# Shaping a minibinder against a Corynebacterium Fe-S-cluster redox enzyme

The target is an Fe-S-cluster redox enzyme from Corynebacterium, or possibly one domain of it. The binder is a minibinder of 63 residues.

Target sequence: MNVKASNLISVTATRWSGGWDLLIDDDHATSVAHLKNAESQVRDYLDTAFPGEDHANTSIKIQVDLGGLQDDIAQAKAAGKEAARQQELAAARIRRVVKDLKDRGINSEDTASLLGISRARIYQLLASS

Starting binder sequence: MPRYRVERNADGSIDLYQENPSFPFKVADAIQDEDGDYYAVIEREDGKKVRFLISEETFEELR

In silico complex, binder last:
Amino acid sequence: MNVKASNLISVTATRWSGGWDLLIDDDHATSVAHLKNAESQVRDYLDTAFPGEDHANTSIKIQVDLGGLQDDIAQAKAAGKEAARQQELAAARIRRVVKDLKDRGINSEDTASLLGISRARIYQLLASS
Amino acid sequence: MPRYRVERNADGSIDLYQENPSFPFKVADAIQDEDGDYYAVIEREDGKKVRFLISEETFEELR
């Protein structure tokens, strides 16, 4: 890739233990300790390596390469959403049972004993109706 | 991190090469910041100075 001919430069950022490697092309790389400094560091590198050209208006796009971690992040988010949904379904099922027991004249103390939940939880379920 | 090779010239100047030897960078100084990160201070053609993050090994070669 010829970095001198481009008005847009794509840079691949890969993580290591001390920071981020910023790969511009096969012959040109730099690094930063913090990703927030990546664009300015690449521009400084280009100004140093190619002083005959003005890089102030070059668009620099930092593409972070996390390997397979993007898929792991998506799976963790999906699992969190499913857990929240299952908690909502369980609360709805318990609330229905609590209302049925109340309709049968069973007080909150006995309802808590039957369901194995606190009286405070029963009041919360009834109040949300 | 780019791997760097240090070359000390007969005129007293110090060049820093990337592991792919495409071109040298003129070293003005080597520093460690408050976070413990090591830098080579590189002199640009226009006289301005910029910092390149380097390894401790490269920092010791520049000291």

The target site includes a helical face running from Q41 to A49, strands carrying D21 and A29 to V32, and loop residues such as W16, D27 and P51.

All structures and binding effects described here come from computational prediction, not from laboratory measurement. Each design is made from, and compared with, the best one so far, called the current lead. The first lead is the starting binder, which cannot be placed on the target with confidence.

## Design 1: Q18K and L53V

In the variant with Q18K and L53V, the predicted interaction with the target is weakened, and the starting binder remains the lead. The changes put a positive charge on the binder's second strand and shorten a hydrophobic side chain on its fifth. Neither binder has a reliable pose, so contacts cannot explain the difference.

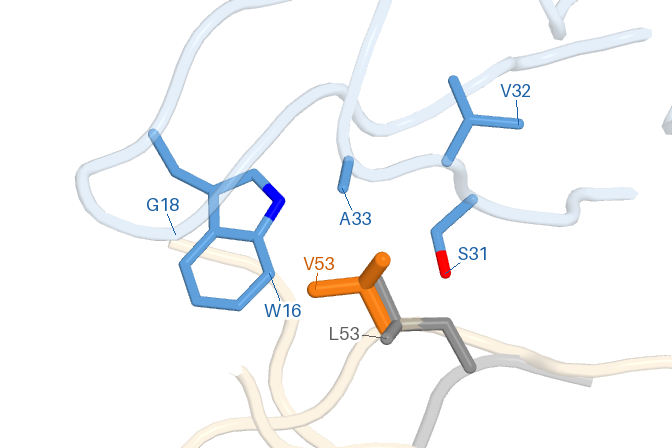
L53V is shown with target W16, S31 and V32, with the old side chain in gray, the new one in orange and target residues in blue. The close-ups each come from a single predicted structure, whose polar contacts are dashed; some don't hold up in repeat predictions, and the text doesn't count them.

## Design 2: E19F and V50T

Together, E19F and V50T are predicted to stabilize the complex, and both pass into the new lead. A credible pose emerges, in which T50, on the binder's fifth strand, rests against target T48. Binder F19, in a loop, finds no consistent partner. The gain could come from the threonine contact, the removal of a negative charge or the added aromatic ring; the paired changes do not separate these possibilities.

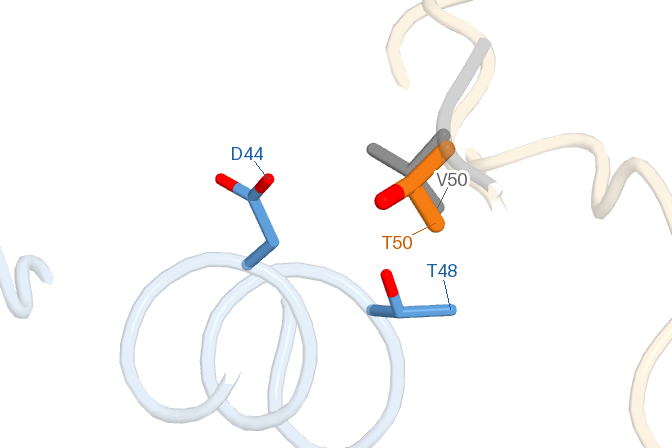
V50T is shown with target D44 and T48.

## Design 3: M1P

The binder is altered by M1P. Its predicted grip tightens, and the change is carried forward. At the binder's N-terminus, methionine lies against target W16 and makes a backbone hydrogen bond to target D21. Proline keeps only the tryptophan contact. Its compact ring may suit the flat indole, but the contacts alone do not account for the gain.

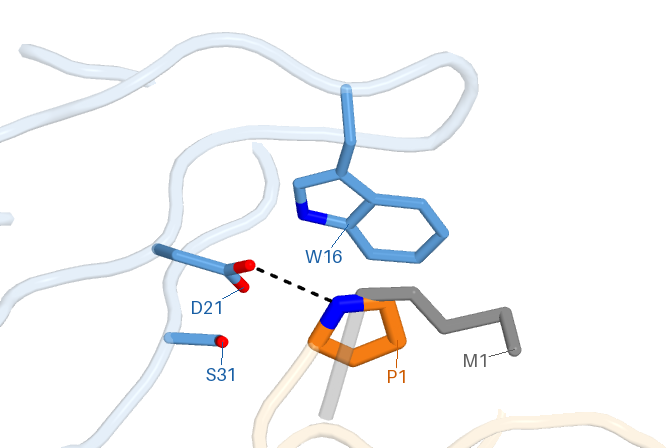
M1P is shown with target W16, D21 and S31.

## Design 4: L53P

For L53P, the computed change in binding is a large decrease, so leucine stays. In the current lead, this fifth-strand residue nestles against target S31 and V32; with proline, the binder's placement becomes uncertain. Proline lacks both leucine's reach and a backbone NH, so it probably harms the strand as well as the packing.

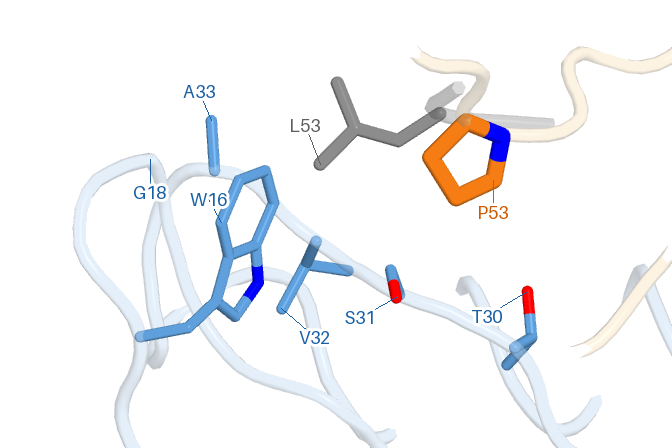
L53P, laid onto the earlier design's pose, is shown with target W16, S31 and V32.

## Design 5: F19L and F25W

With F19L and F25W in place, the binder is expected to fall far short of the current lead, and both are discarded. Binder F25 normally reaches from a loop to target Y45, T48 and A49, while binder F19 has no stable contact. The variant has no dependable pose. Tryptophan may be too bulky for that helical patch, although F19L could also be responsible.

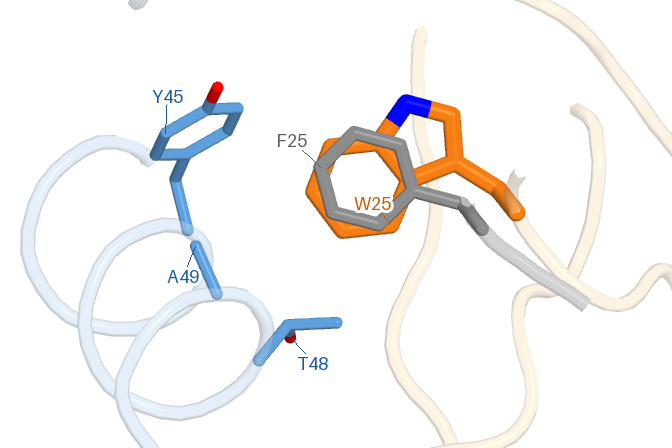
F25W is shown with target Y45, T48 and A49.

## Design 6: F52M

In the F52M variant, the modelled interaction is greatly weakened, and the lead is unchanged. Phenylalanine on the binder's fifth strand sits against target Y45 and T48, whereas methionine leaves the complex poorly defined. Both are hydrophobic, which suggests that the rigid aromatic shape matters beside the target tyrosine.

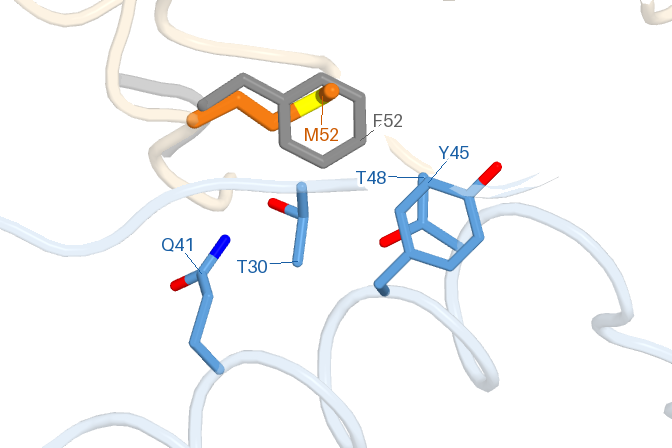
F52M is shown with target T30, Q41, Y45 and T48.

## Design 7: Q18M

Q18M is predicted to destabilize the complex and is not kept. Glutamine on the binder's second strand forms hydrogen bonds with target Y45 and the backbone of target A29, and also leans on that tyrosine. Methionine instead touches target H28 and A29. Packing by this flexible side chain apparently does not repay what is given up.

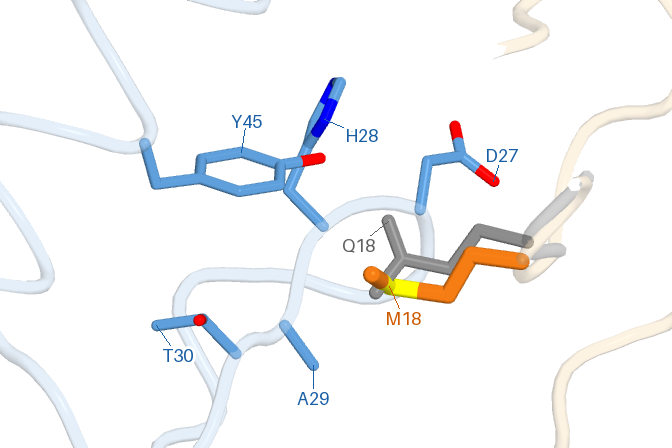
Q18M is shown with target H28, A29 and Y45.

## Design 8: Q18Y

The binder is altered by Q18Y. Its predicted grip tightens greatly, making this design the current lead. Tyrosine also gives up glutamine's hydrogen bonds, so those are dispensable, and it settles against target T30. Elsewhere, binder F19 gains contacts with target D21 and T30, and binder P2 with target S31, while binder F52 loses target T48.

The aromatic ring plausibly seats this part of the binder better on the target's strands, so the benefit may extend well beyond its own contact.

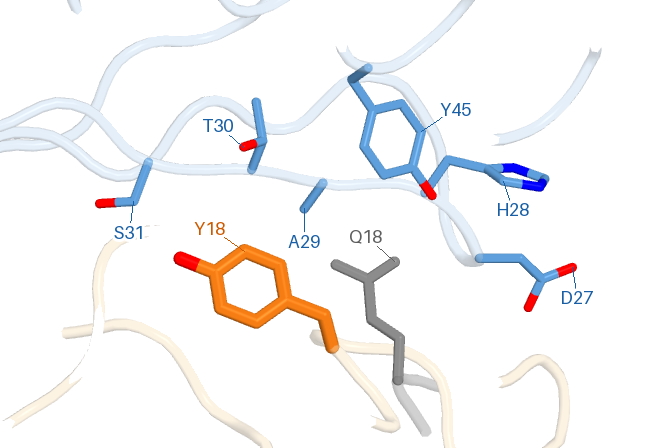
Q18Y is shown with target A29, T30, S31 and Y45.

## Design 9: R51S

For R51S, computed binding drops sharply, and arginine is retained. This fifth-strand residue makes a backbone hydrogen bond to target Q41, and the serine variant cannot be positioned reliably. Serine has the same backbone groups, so the contact does not explain the loss. Arginine may support the strand or complement the target's acidic surface.

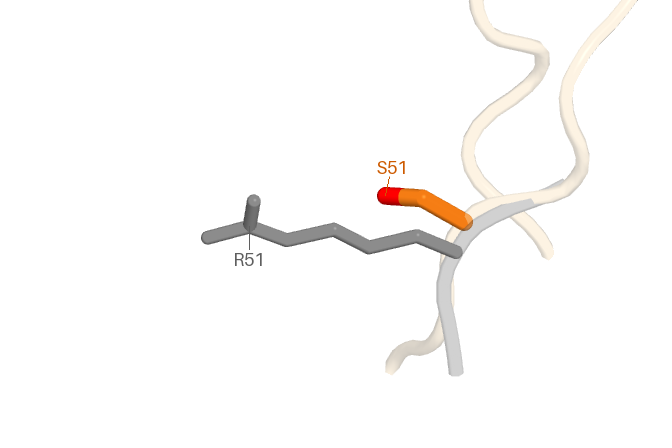
R51S is shown with no target residue close enough to be drawn.

## Design 10: E45D

With E45D in place, the binder roughly matches the current lead in predicted binding, and the change is not adopted. Either acidic side chain in this binder loop touches target P51. Shortening it by a methylene preserves both charge and contact, which probably accounts for the tolerance.

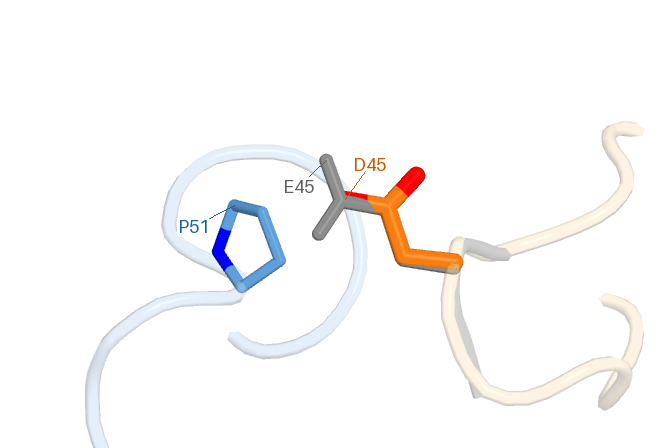
E45D is shown with target P51.

## Design 11: P21I

In the P21I variant, the predicted interaction is much weaker, so proline stays. The binder's loop proline has no lasting target contact, while isoleucine reaches target D27, H28 and A29. Binder Y18 also gains target A29, and binder R3 meets target W16 and forms a salt bridge with target D21.

However, binder P1 and P2 both leave target W16, and P2 leaves target S31. Binder P21 may hold a loop shape that supports this N-terminal packing, which the new contacts seem unable to replace.

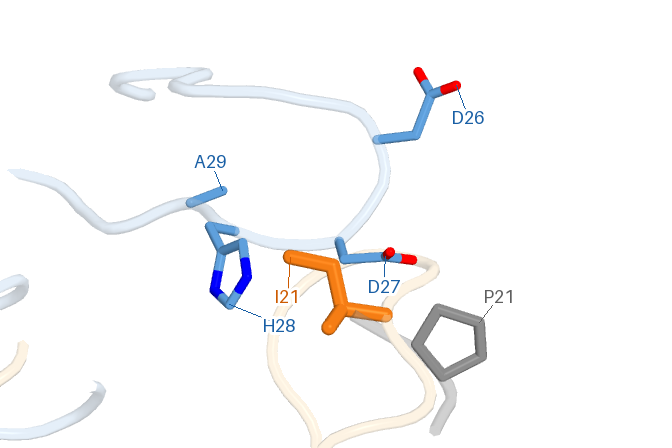
P21I is shown with target D27, H28 and A29, with the old binder laid onto the new pose.

## Design 12: N20G and P21I

Together, N20G and P21I are predicted to destabilize the complex severely, and neither is kept. Binder N20 donates or accepts a hydrogen bond at the backbone of target D27 in the lead, but the variant has no trustworthy pose. Removing that side chain and the neighboring proline probably loosens the loop. P21I is already very damaging alone, so glycine's share is unclear.

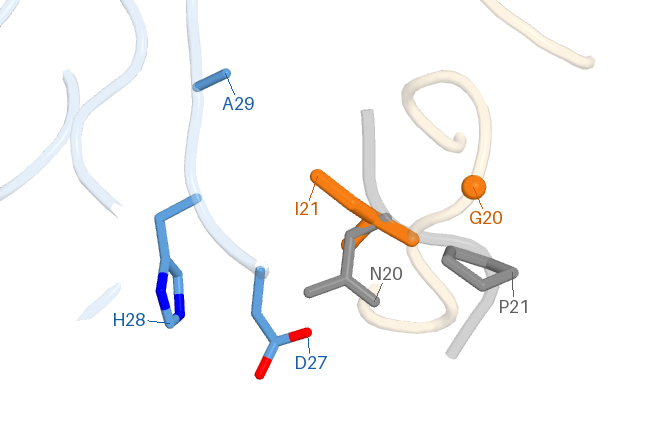
N20G and P21I, laid onto the earlier design's pose, are shown with target D27, H28 and A29.

## Design 13: F25A

The binder is altered by F25A. Its modelled grip loosens greatly, and the lead stands. Alanine removes the ring that covers target Y45, T48 and A49, and no clear binding arrangement remains. A methyl group is presumably too small to span this patch of the helix.

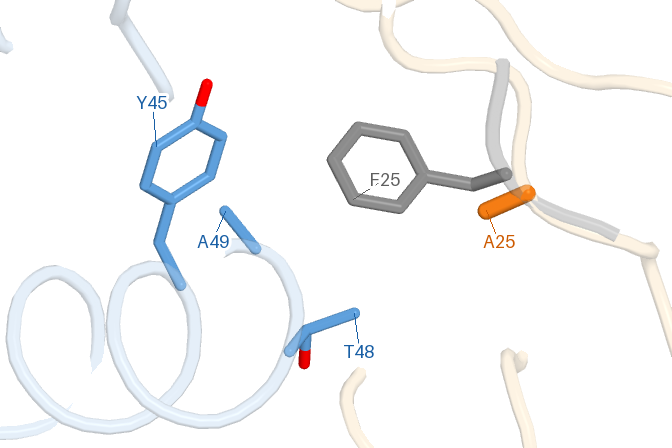
F25A is shown with target Y45, T48 and A49.

## Design 14: F19L and I42R

For F19L with I42R, the prediction is a large decrease in binding, and both are dropped. In the lead, binder F19 lies across target D21, A29 and T30, and I42, on the binder's fourth strand, meets target T48. The variant's pose is uncertain. Losing the ring, placing a charge at a packing contact, or both could be responsible.

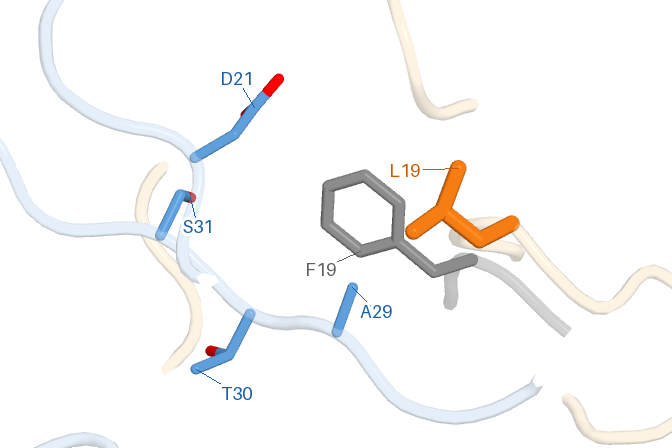
F19L is shown with target D21, A29, T30 and S31.

## Design 15: F19L

With F19L alone in place, the binder is expected to bind far less well than the current lead, so phenylalanine stays. Its packing against target D21, A29 and T30 gives way to a leucine that only grazes target L23 and A29. Binder P2 also loses target S31. F19L is thus enough for a large loss without I42R, suggesting that hydrophobicity cannot substitute for the ring's breadth.

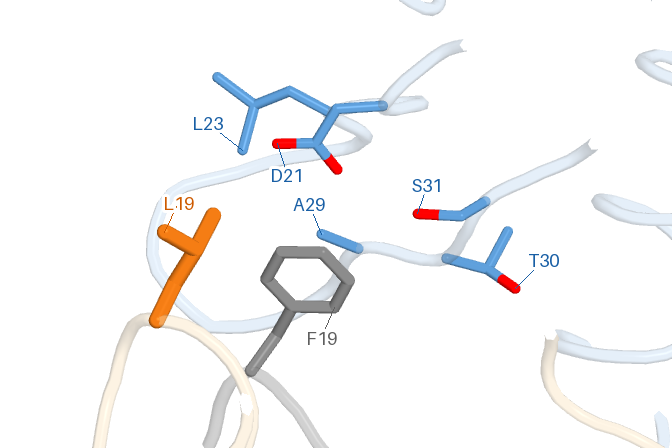
F19L is shown with target D21, L23, A29 and T30.

## Design 16: P2K

In the P2K variant, the computed interaction is weakened, and proline is retained. Near the binder's N-terminus, proline fits against target W16 and S31, whereas lysine finds no regular partner. Binder P1 also loses target W16, binder F23 loses target A49, and binder R44 loses its salt bridge to target D44.

In exchange, binder R3 engages target W16 and D21, and binder F52 regains target T48. The rigid proline seems the better way to hold this end against the tryptophan.

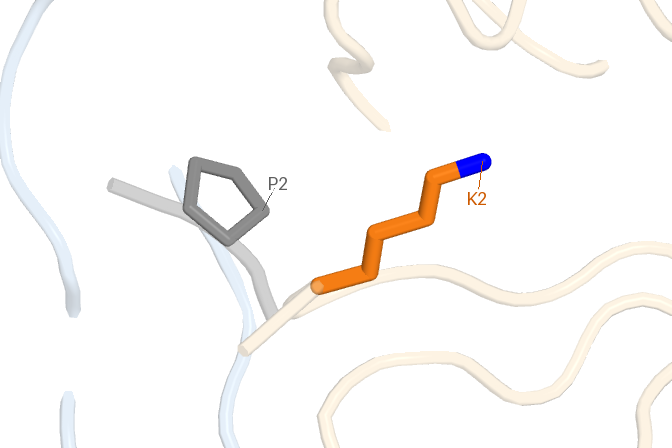
P2K is shown with the old binder laid onto the new pose and no target residue near enough to be drawn.

## Design 17: F19Q

F19Q is predicted to destabilize the complex greatly and is set aside. Glutamine abandons the ring's contacts with target D21, A29 and T30 and merely brushes target D26. The pose shifts: binder P2 moves from target W16 and S31 to A29 and T30, binder Y18 loses target T30, and binder Y4 forms a hydrogen bond with the backbone of target A29. Together with the leucine result, this suggests that the aromatic ring helps fix the binder's position.

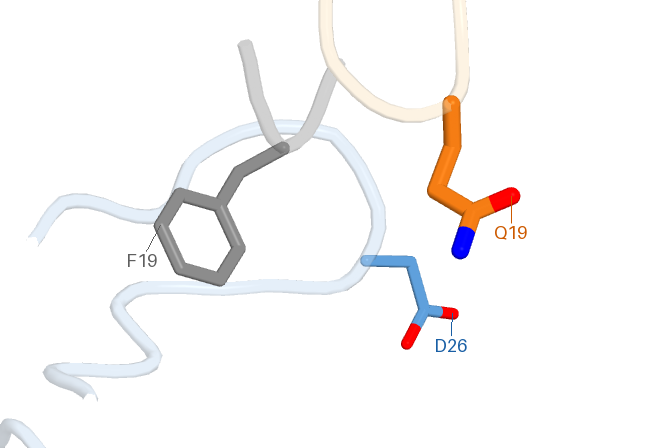
F19Q is shown with target D26, with the old binder laid onto the new pose.

## Design 18: F23M

The binder is altered by F23M. Its predicted grip stays about as it was, and the lead keeps phenylalanine. Methionine in this binder loop preserves the contact with target A49 and adds target H28, without evident benefit. A flexible hydrophobic side chain appears sufficient here.

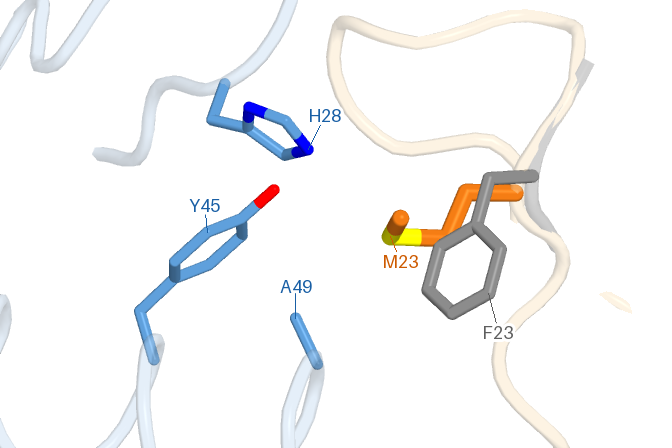
F23M is shown with target H28, Y45 and A49.

## Design 19: P1E

For P1E, computed binding is essentially unchanged, and proline remains. Glutamate at the binder's N-terminus maintains the contact with target W16 and restores the backbone hydrogen bond to target D21. A ring is therefore not required. Methionine makes the same contacts in an earlier lead yet trails proline, a difference the contacts leave unexplained.

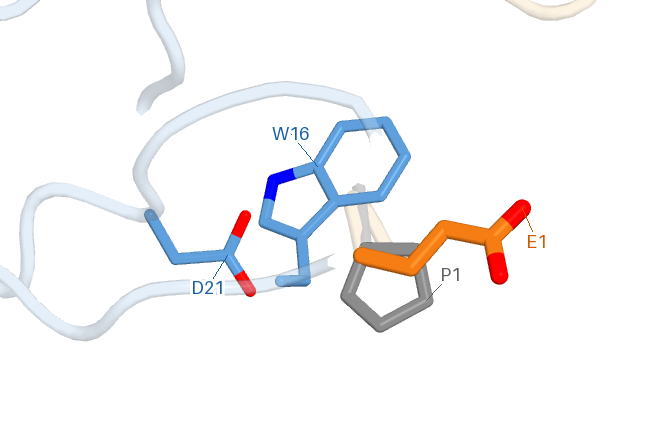
P1E is shown with target W16 and D21.

## The best design

The best overall is design 8, which carries M1P, Q18Y, E19F and V50T. It is predicted to bind far better than the starting binder, with a confidently modelled interface.

Final binder sequence: PPRYRVERNADGSIDLYYFNPSFPFKVADAIQDEDGDYYAVIEREDGKKTRFLISEETFEELR

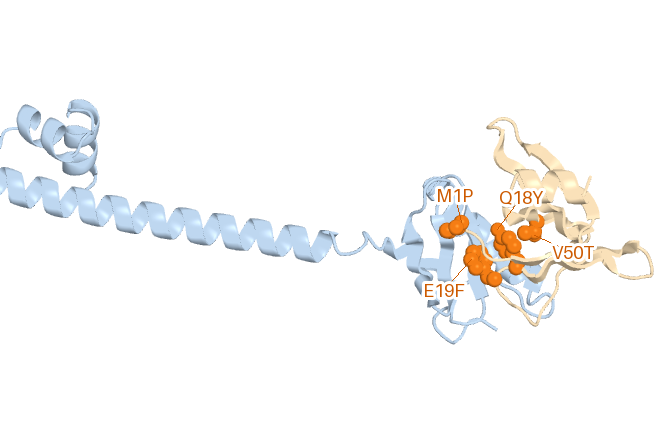
The whole final complex is shown with the target in pale blue, the binder in pale orange and the side chains that differ from the start as orange spheres.

## What this target wants from a binder

Along the target's strands, the predictions favor neighboring aromatic residues: binder Y18 against target T30, and binder F19 across target D21, A29 and T30. Beside them, they favor proline at binder position 2 and leucine at 53, both against target W16 and S31.

On the target's helix, they favor phenylalanine at binder positions 25 and 52, next to target Y45. Binder I42 and T50 meet target T48, the threonine through a hydrogen bond. Further polar links join binder R44 to target D44 and D47, binder N20 to target D27, binder D35 to target H34, and the backbone of binder R51 to target Q41, although the worth of each is not isolated.

The predictions tolerate P1E, F23M and E45D in the binder. They disfavor leucine or glutamine at 19, alanine at 25, methionine at 18 or 52, lysine at 2 and proline within the strand at 53. They also favor keeping binder P21 and R51, whose side chains may support the interface without steadily touching the target.